A nanobody against an HPr family phosphocarrier protein

The starting design was a nanobody of 114 residues, seated against the strands and adjoining loops of an HPr family phosphocarrier protein from Lachnospiraceae. Nothing was assayed, and all structures and effects on binding were computed.

Target sequence: MKNMNIYLNTPEDAINFVSTVSKVPYEADLSYGHCMVDAKSILGVLGMAVRKKAKLTIYGEKNMDEVAKELKRYAA

Starting nanobody: DVQLQESGGGLVQAGGSLRLSCAASGSILEGYIVGWWRQAPGKEREFVARIYNLIDTKLADSVKGRFTISIDSAENTLALQMNRLKPEDTAVYYCFAFGDDEYWGQGTQVTVSS

This is the structural model for those sequences.
Amino acid sequence: MKNMNIYLNTPEDAINFVSTVSKVPYEADLSYGHCMVDAKSILGVLGMAVRKKAKLTIYGEKNMDEVAKELKRYAA
Amino acid sequence: DVQLQESGGGLVQAGGSLRLSCAASGSILEGYIVGWWRQAPGKEREFVARIYNLIDTKLADSVKGRFTISIDSAENTLALQMNRLKPEDTAVYYCFAFGDDEYWGQGTQVTVSS
């Protein structure tokens, strides 16, 4: 399992984040406080997570190196 | 601290059912993603199911329609109802609670015979 804190400053960051997370073959959640959305859902991510420190949780570990590298740009 | 203890594992024939329980010594209701992972012999651990805030559930595709995850908030226990079990469900099942920290149970063996 991989989790990390992330920050999406703009709606464009959210779109690019969702595109990046969608590359993994695992389920993924993005949570903030009591709210949770599918991290692969652009409407969910835009509605919950822009300009917020949220936690990404990915339910898998294999073949994650490239996506993990790309996700570092959103690390909070 | 949260301590997690699984129970309910055992040997069952294919098509049968088992119910796993995970007793937690601390609150698992707020701020925690709670659920189950499993590890079959010679394979990497795989996600089975998680629940958040008592009702927000997600299950792996391989178990959808067969497994159900729930929390008994009064007993502070997590449950996994496993129906229509298959030999490929044979694994050690681990309870987890993920928040600011990660807590894992010690595992319970489920063996499904053909």

Numbering is sequential along each chain and follows no antibody scheme. In the binder's CDR2 loop, R50 formed a salt bridge with target D29 and lay against target Y59, while K58 paired with target E27 and D29. Binder Y52 and N53 hydrogen-bonded to the backbone of target G33 and H34, and I33 in CDR1 rested on target M36. The binder's framework also took part, with W37 and F47 against target Y59, and CDR3 met target M1, N3 and K55. Each variant was made from, and compared with, the best design so far, called the reference.

The first variant combined Y52→F and N53→V in CDR2. With these swaps in place, the binder was predicted to hold the target about as before. Both hydrogen bonds to the target backbone disappeared, but the phenylalanine ring still lay against target H34 and M36, and binder K58 gained a salt bridge with target D38. The lost bonds were perhaps worth little, or were offset elsewhere. The starting design remained the reference.

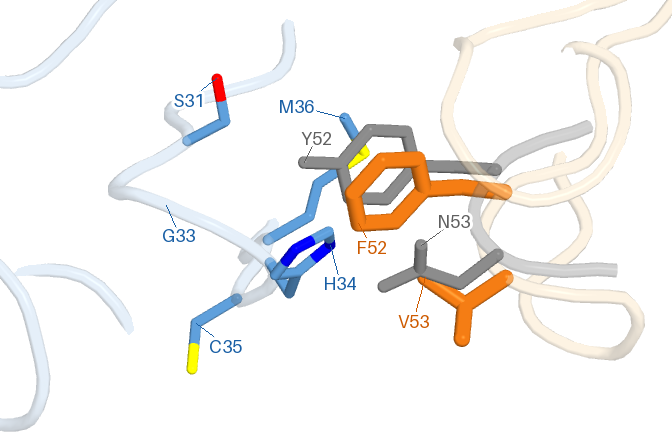
Y52→F and N53→V beside target G33, H34 and M36, with old side chains in gray, new ones in orange and target residues in blue. In every panel, a dashed line is a polar contact in that particular model; some don't hold up in repeat predictions, and the text doesn't count them.

The binder with D56→A and K58→Y in CDR2 was a far weaker predicted hit than the reference, and could not be placed reliably on the target. Binder D56 had only grazed target M36, whereas K58 had made two salt bridges and a hydrogen bond to the backbone of target A28. Losing the lysine's charge was the likelier cause, although the swaps were not separated.

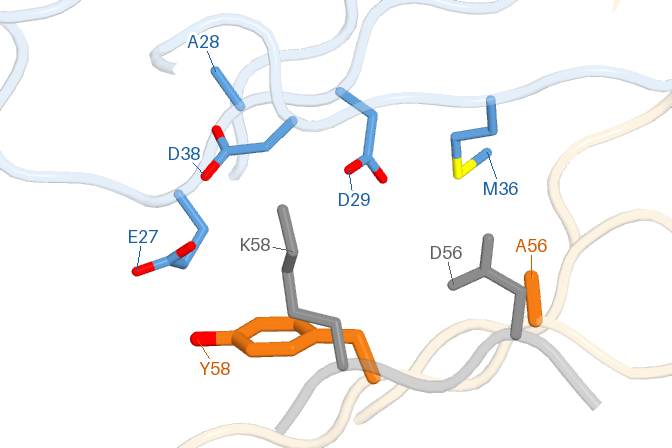
D56→A and K58→Y with target E27, A28, D29, M36 and D38.

For E30→S in CDR1, computed binding was roughly level with the reference. The glutamate had leaned on target H34, which the shorter serine scarcely reached. That contact appeared to contribute little, and the swap was not kept.

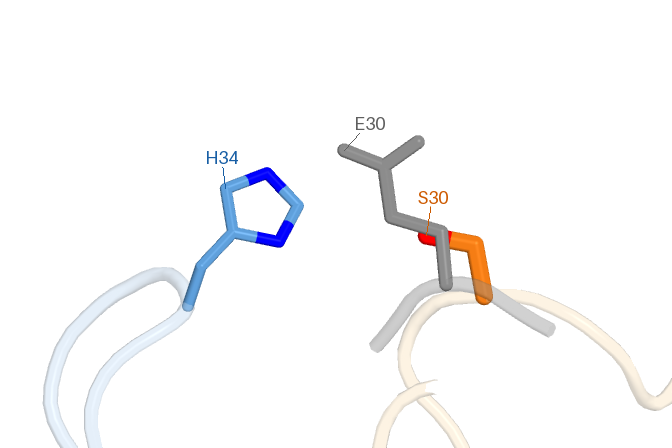
E30→S beside target H34.

When R50→E was modeled in CDR2, the complex was greatly destabilized, and no dependable arrangement emerged. The arginine had offered a positive charge to target D29 and a long side chain to target Y59. Glutamate would have set one carboxylate near another, plausibly turning attraction into repulsion.

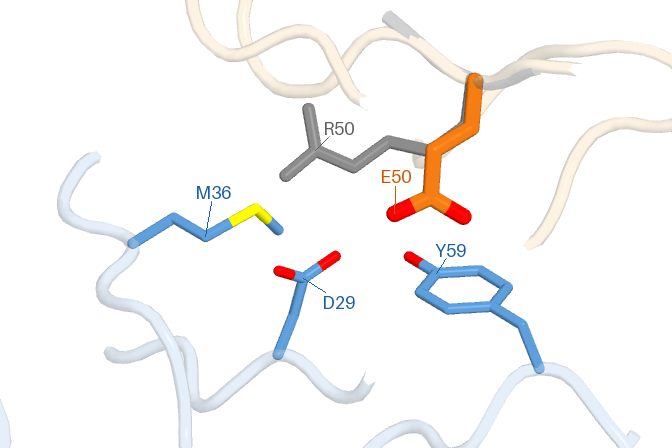
R50→E laid onto the reference pose, with target D29, M36 and Y59.

Once Y52→H was introduced, the binder was expected to bind about as tightly as before. The smaller ring stayed on target M36 but gave up the contact with target H34 and the hydrogen bond to target G33. Binder K58 again picked up target D38, which may have compensated. The reference kept its tyrosine.

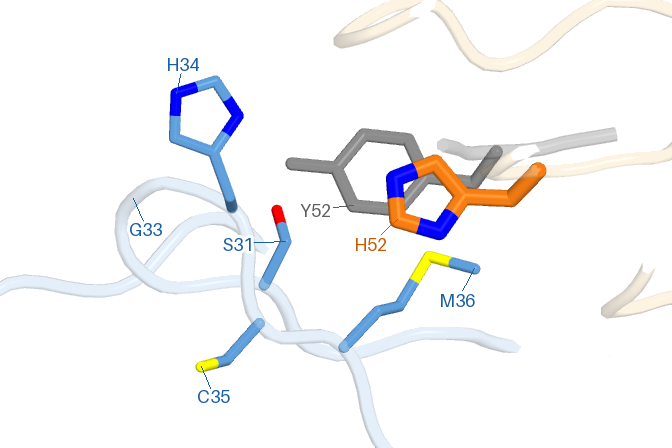
Y52→H near target G33, H34 and M36.

The binder carrying R50→L and K58→R was a far weaker hit in prediction, with no well-defined position on the target. Leucine removed one of the two charges facing target D29, while arginine preserved the other in a bulkier form. Retaining a positive charge at binder position 58 was thus insufficient, though the effect of K58→R alone remained unknown.

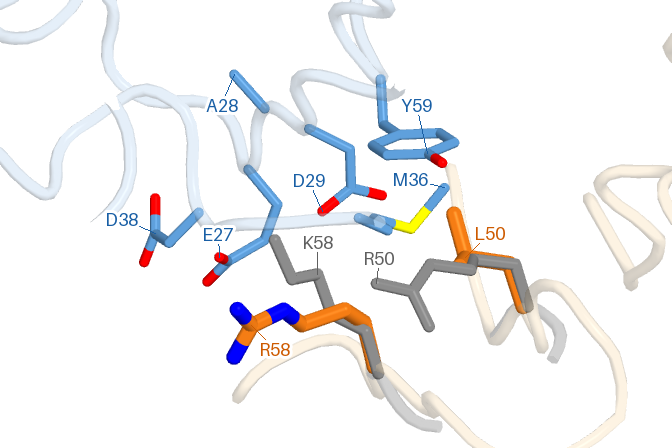
R50→L and K58→R laid onto the reference pose, with target E27, D29, D38 and Y59.

For G99→R in CDR3, the computed result was a gain in binding over the reference. The residue's own contact, a backbone hydrogen bond to target K55, did not change. Elsewhere, binder D100 gained a salt bridge with target K55, binder E102 reached target M1, and binder I33 reached target Y59. Replacing a flexible glycine may have settled the loop, but no contact of the arginine side chain accounted for the gain. This variant became the reference.

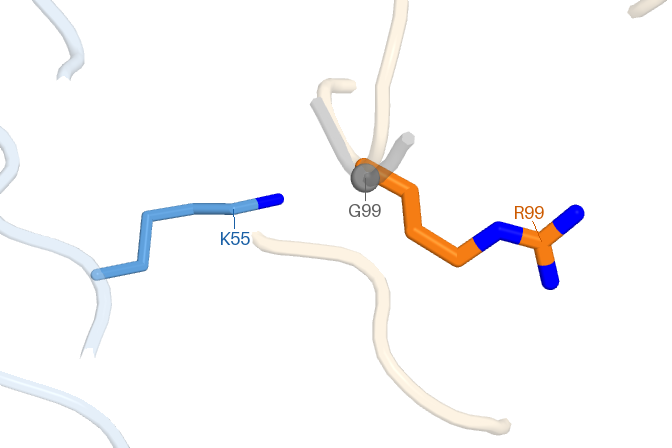
G99→R beside target K55.

When the neighboring swap F98→N was modeled, the complex was stabilized. In the reference, the phenylalanine had lain across target M1, N3 and K55. Asparagine kept the contact with target M1 and hydrogen-bonded to target N3, suggesting that a small amide suited this partly polar patch. Binder R45 also gained a backbone hydrogen bond to target E61, although binder D100 lost its salt bridge. The swap was carried forward with G99→R.

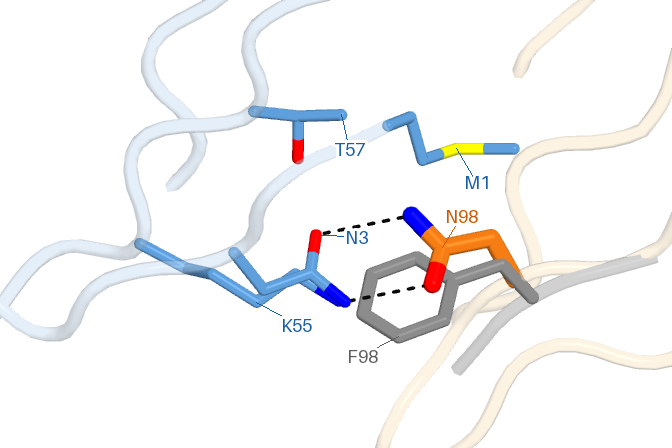
F98→N with target M1, N3, K55 and T57.

With I33→L introduced in CDR1, the binder was predicted to bind more loosely. Isoleucine had touched target M36, T57 and Y59, but leucine reached only the last of these. Several contacts elsewhere were exchanged for others. Since the two side chains are alike in size and hydrophobicity, the position of the branch probably mattered to the fit.

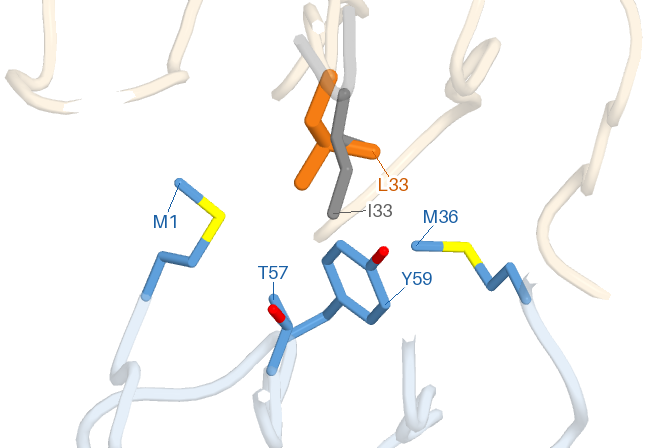
I33→L with target M1, M36, T57 and Y59.

The binder with N98→H was a weaker predicted hit than the reference. Histidine kept the asparagine's contacts and added a hydrogen bond to target K55, so its own contacts did not explain the loss. Farther away, binder R45 lost its backbone bond to target E61 and binder W104 left target M1. Both rings tried here fared worse than asparagine, perhaps because their bulk altered how the framework sat.

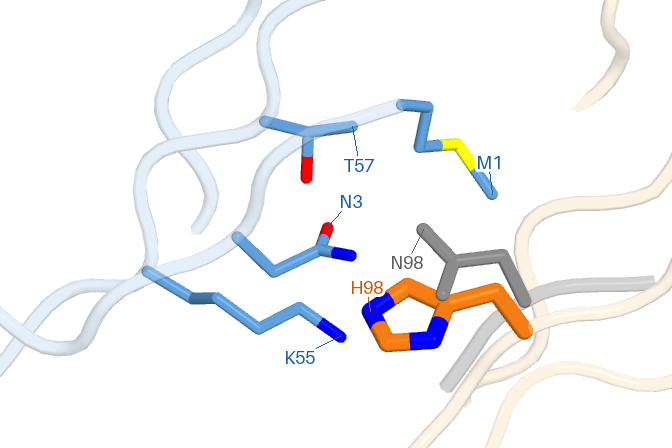
N98→H with target M1, N3, K55 and T57.

For G31→N with I33→D, both in CDR1, the calculation gave a large loss in binding. The new asparagine hydrogen-bonded to target H34 and the aspartate to target Y59, but the isoleucine's packing against target M36 and T57 was gone. Binder K58 also lost its bond to the backbone of target A28. Placing a charge in a formerly hydrophobic contact was a plausible cost, though neither swap was tried alone.

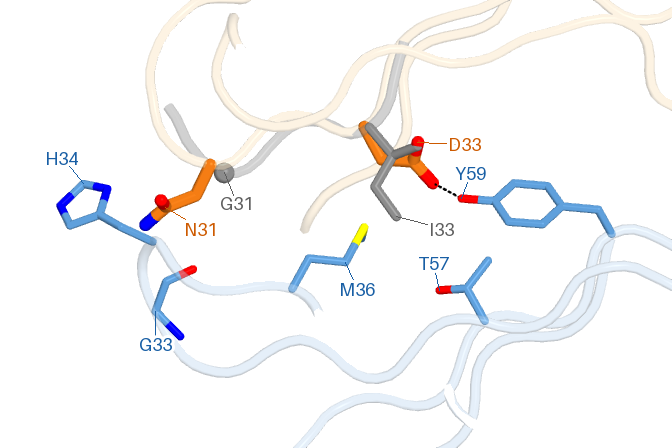
G31→N and I33→D with target H34, M36, T57 and Y59.

When R99→E was modeled, the complex was destabilized. The backbone hydrogen bond to target K55 survived, but the glutamate formed no salt bridge with that lysine, and binder Y52 lost contact with target H34. Glycine, arginine and glutamate all made the same backbone bond, so the local contacts left the preference for arginine unexplained.

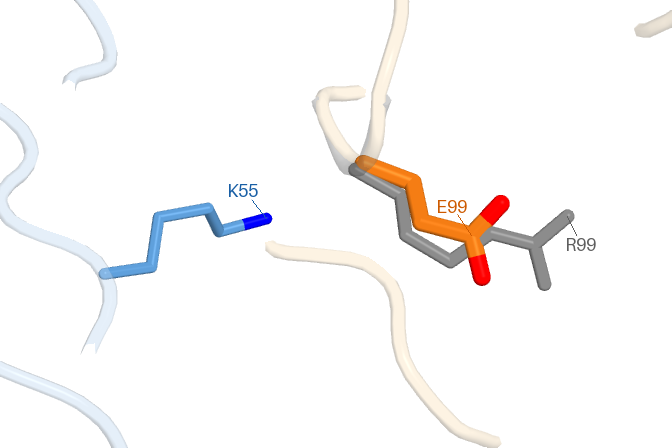
R99→E beside target K55.

Once D100→V was made in CDR3, the binder was expected to hold the target more loosely. The aspartate had by then only brushed target N3, and valine made no lasting contact. The interface offered little explanation, though a branched hydrophobic residue may have suited the loop's shape or exposure less well.

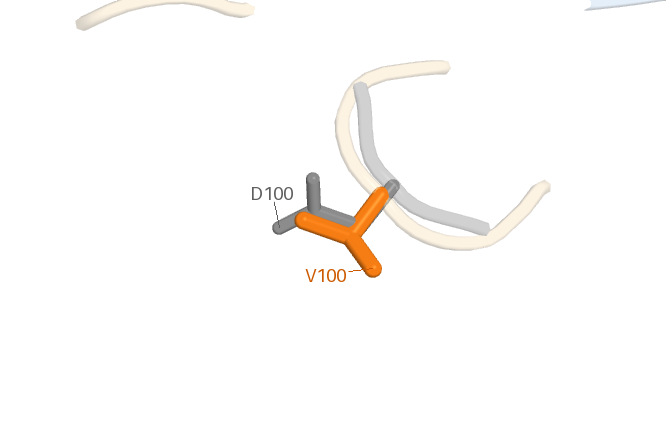
D100→V in the binder, with no target residue near enough to be drawn.

The binder with R50→P was a far weaker computed hit, and its placement on the target was uncertain. Proline could not replace the salt bridge with target D29 and lacked the arginine's reach toward target Y59. Its ring may also have distorted the binder's backbone.

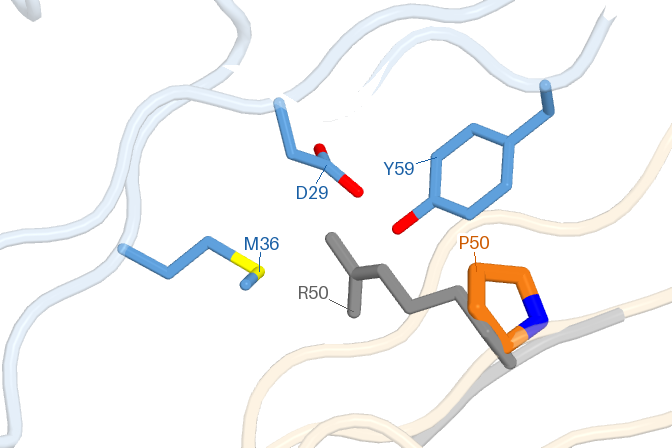
R50→P laid onto the reference pose, with target D29, M36 and Y59.

For I33→Y with R50→N, predicted binding fell far below the reference. The binder adopted a different pose, with the tyrosine on target C35, V37 and M48 and the asparagine bonded to the backbone of target M36. These contacts apparently could not replace the isoleucine's fit and the arginine's salt bridge, but the loss could not be divided between the swaps.

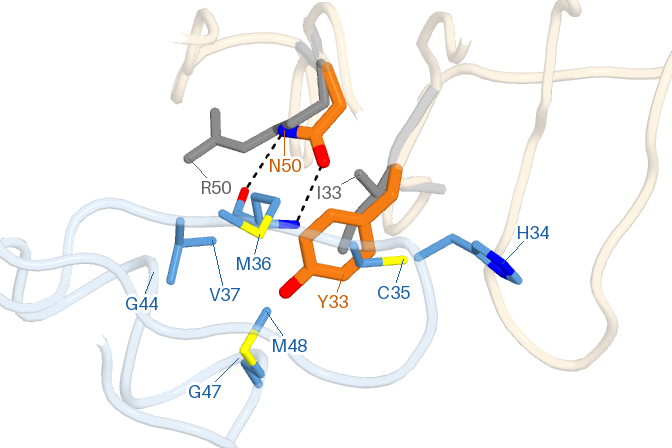
I33→Y and R50→N with target C35, M36, V37 and M48, the reference binder overlaid on the variant's pose.

When I55→V and D56→N were modeled together in CDR2, the complex was stabilized. Binder position 55 made no lasting target contact in either form. The new asparagine hydrogen-bonded to the backbone of target M36, which the aspartate had hardly reached, and binder R50 now also lay against that methionine. An amide can donate a hydrogen bond where a carboxylate cannot, and it brings no negative charge to an acidic surface. That made D56→N the likelier contributor, although it was not isolated. Both swaps entered the reference.

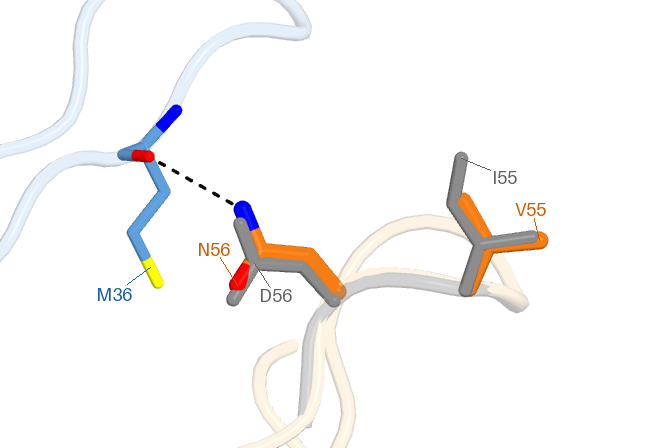
I55→V and D56→N with target M36.

With R50→L introduced alone, the binder was predicted to bind far more loosely. Leucine still touched target Y59 but lost target D29 and M36. The pose shifted, taking binder I33 off target M36, T57 and Y59 and onto target K55. As every variant lacking this arginine fared far worse, its salt bridge probably helped to align the whole interface.

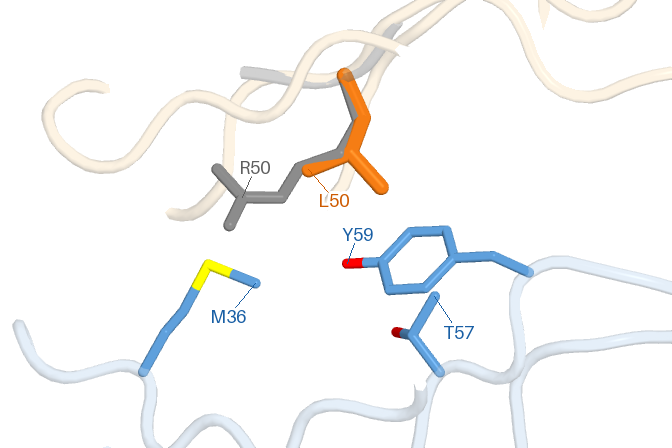
R50→L with target M36, T57 and Y59, the reference binder overlaid on the variant's pose.

The binder with K58→F in CDR2 and F96→Y in CDR3 was a far weaker predicted hit, and yielded no trustworthy docking. The lysine had by now bridged target E27, D29 and D38, which a neutral ring could not do. The other swap added only a hydroxyl to a ring that had rested on target M1. The lysine again seemed the greater loss, though it was never replaced alone.

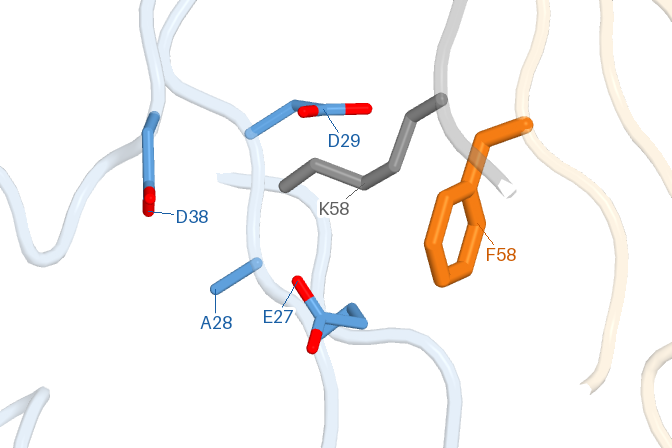
K58→F with target E27, A28, D29 and D38.

Y52→H was then examined in the current reference, and the computed result was a loss of binding. As before, histidine kept only the contact with target M36. This time binder R50 also lost target M36, and binder R99 lost a backbone hydrogen bond to target N3. Binder K58 already paired with target D38, so that possible compensation was no longer available. The cost of the swap evidently depended on the surrounding design.

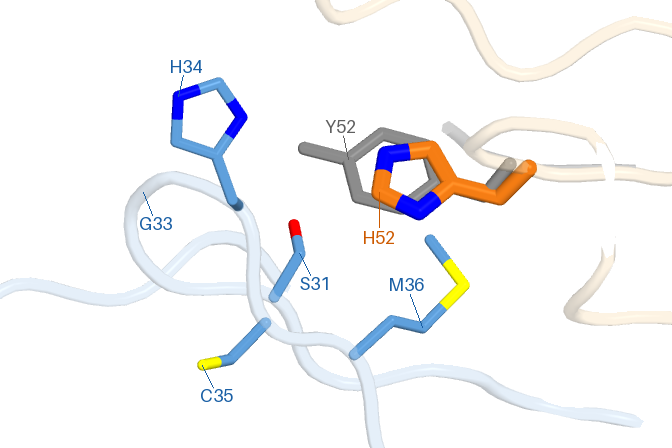
Y52→H with target S31, G33, H34, C35 and M36.

The best design overall carried I55→V, D56→N, F98→N and G99→R. It was predicted to bind far better than the starting design, and its interface was modeled with confidence.

Final nanobody: DVQLQESGGGLVQAGGSLRLSCAASGSILEGYIVGWWRQAPGKEREFVARIYNLVNTKLADSVKGRFTISIDSAENTLALQMNRLKPEDTAVYYCFANRDDEYWGQGTQVTVSS

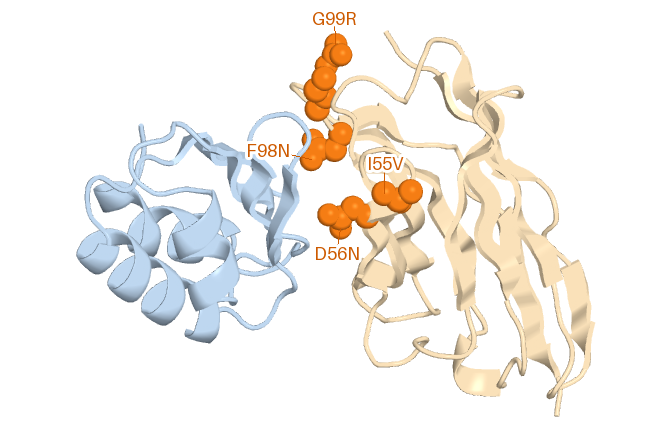
The whole final complex, with the target in pale blue, the binder in pale orange and side chains that differ from the start as orange spheres.

Above all, the predictions favored positive side chains facing the target's acidic patch: arginine at binder position 50 for target D29, and lysine at binder position 58 for target E27, D29 and D38, the latter supported only by paired swaps. Beside these, they favored isoleucine at binder position 33, fitted against target M36, T57 and Y59. Small neutral amides suited binder position 98, facing target N3, and probably position 56, facing the backbone of target M36. In the binder, tyrosine was the safest choice at 52, while arginine at 99 and aspartate at 100 were preferred for reasons the contacts did not settle. The framework aromatics covering target M1 and Y59 were never varied.

The changes to avoid in the binder, by these predictions, were removing or reversing the charges at 50 and 58, reshaping or charging the side chain at 33, and placing a ring at 98. Added hydrogen bonds did not by themselves signal better predicted binding, and were favored where the central salt bridges and packing stayed intact.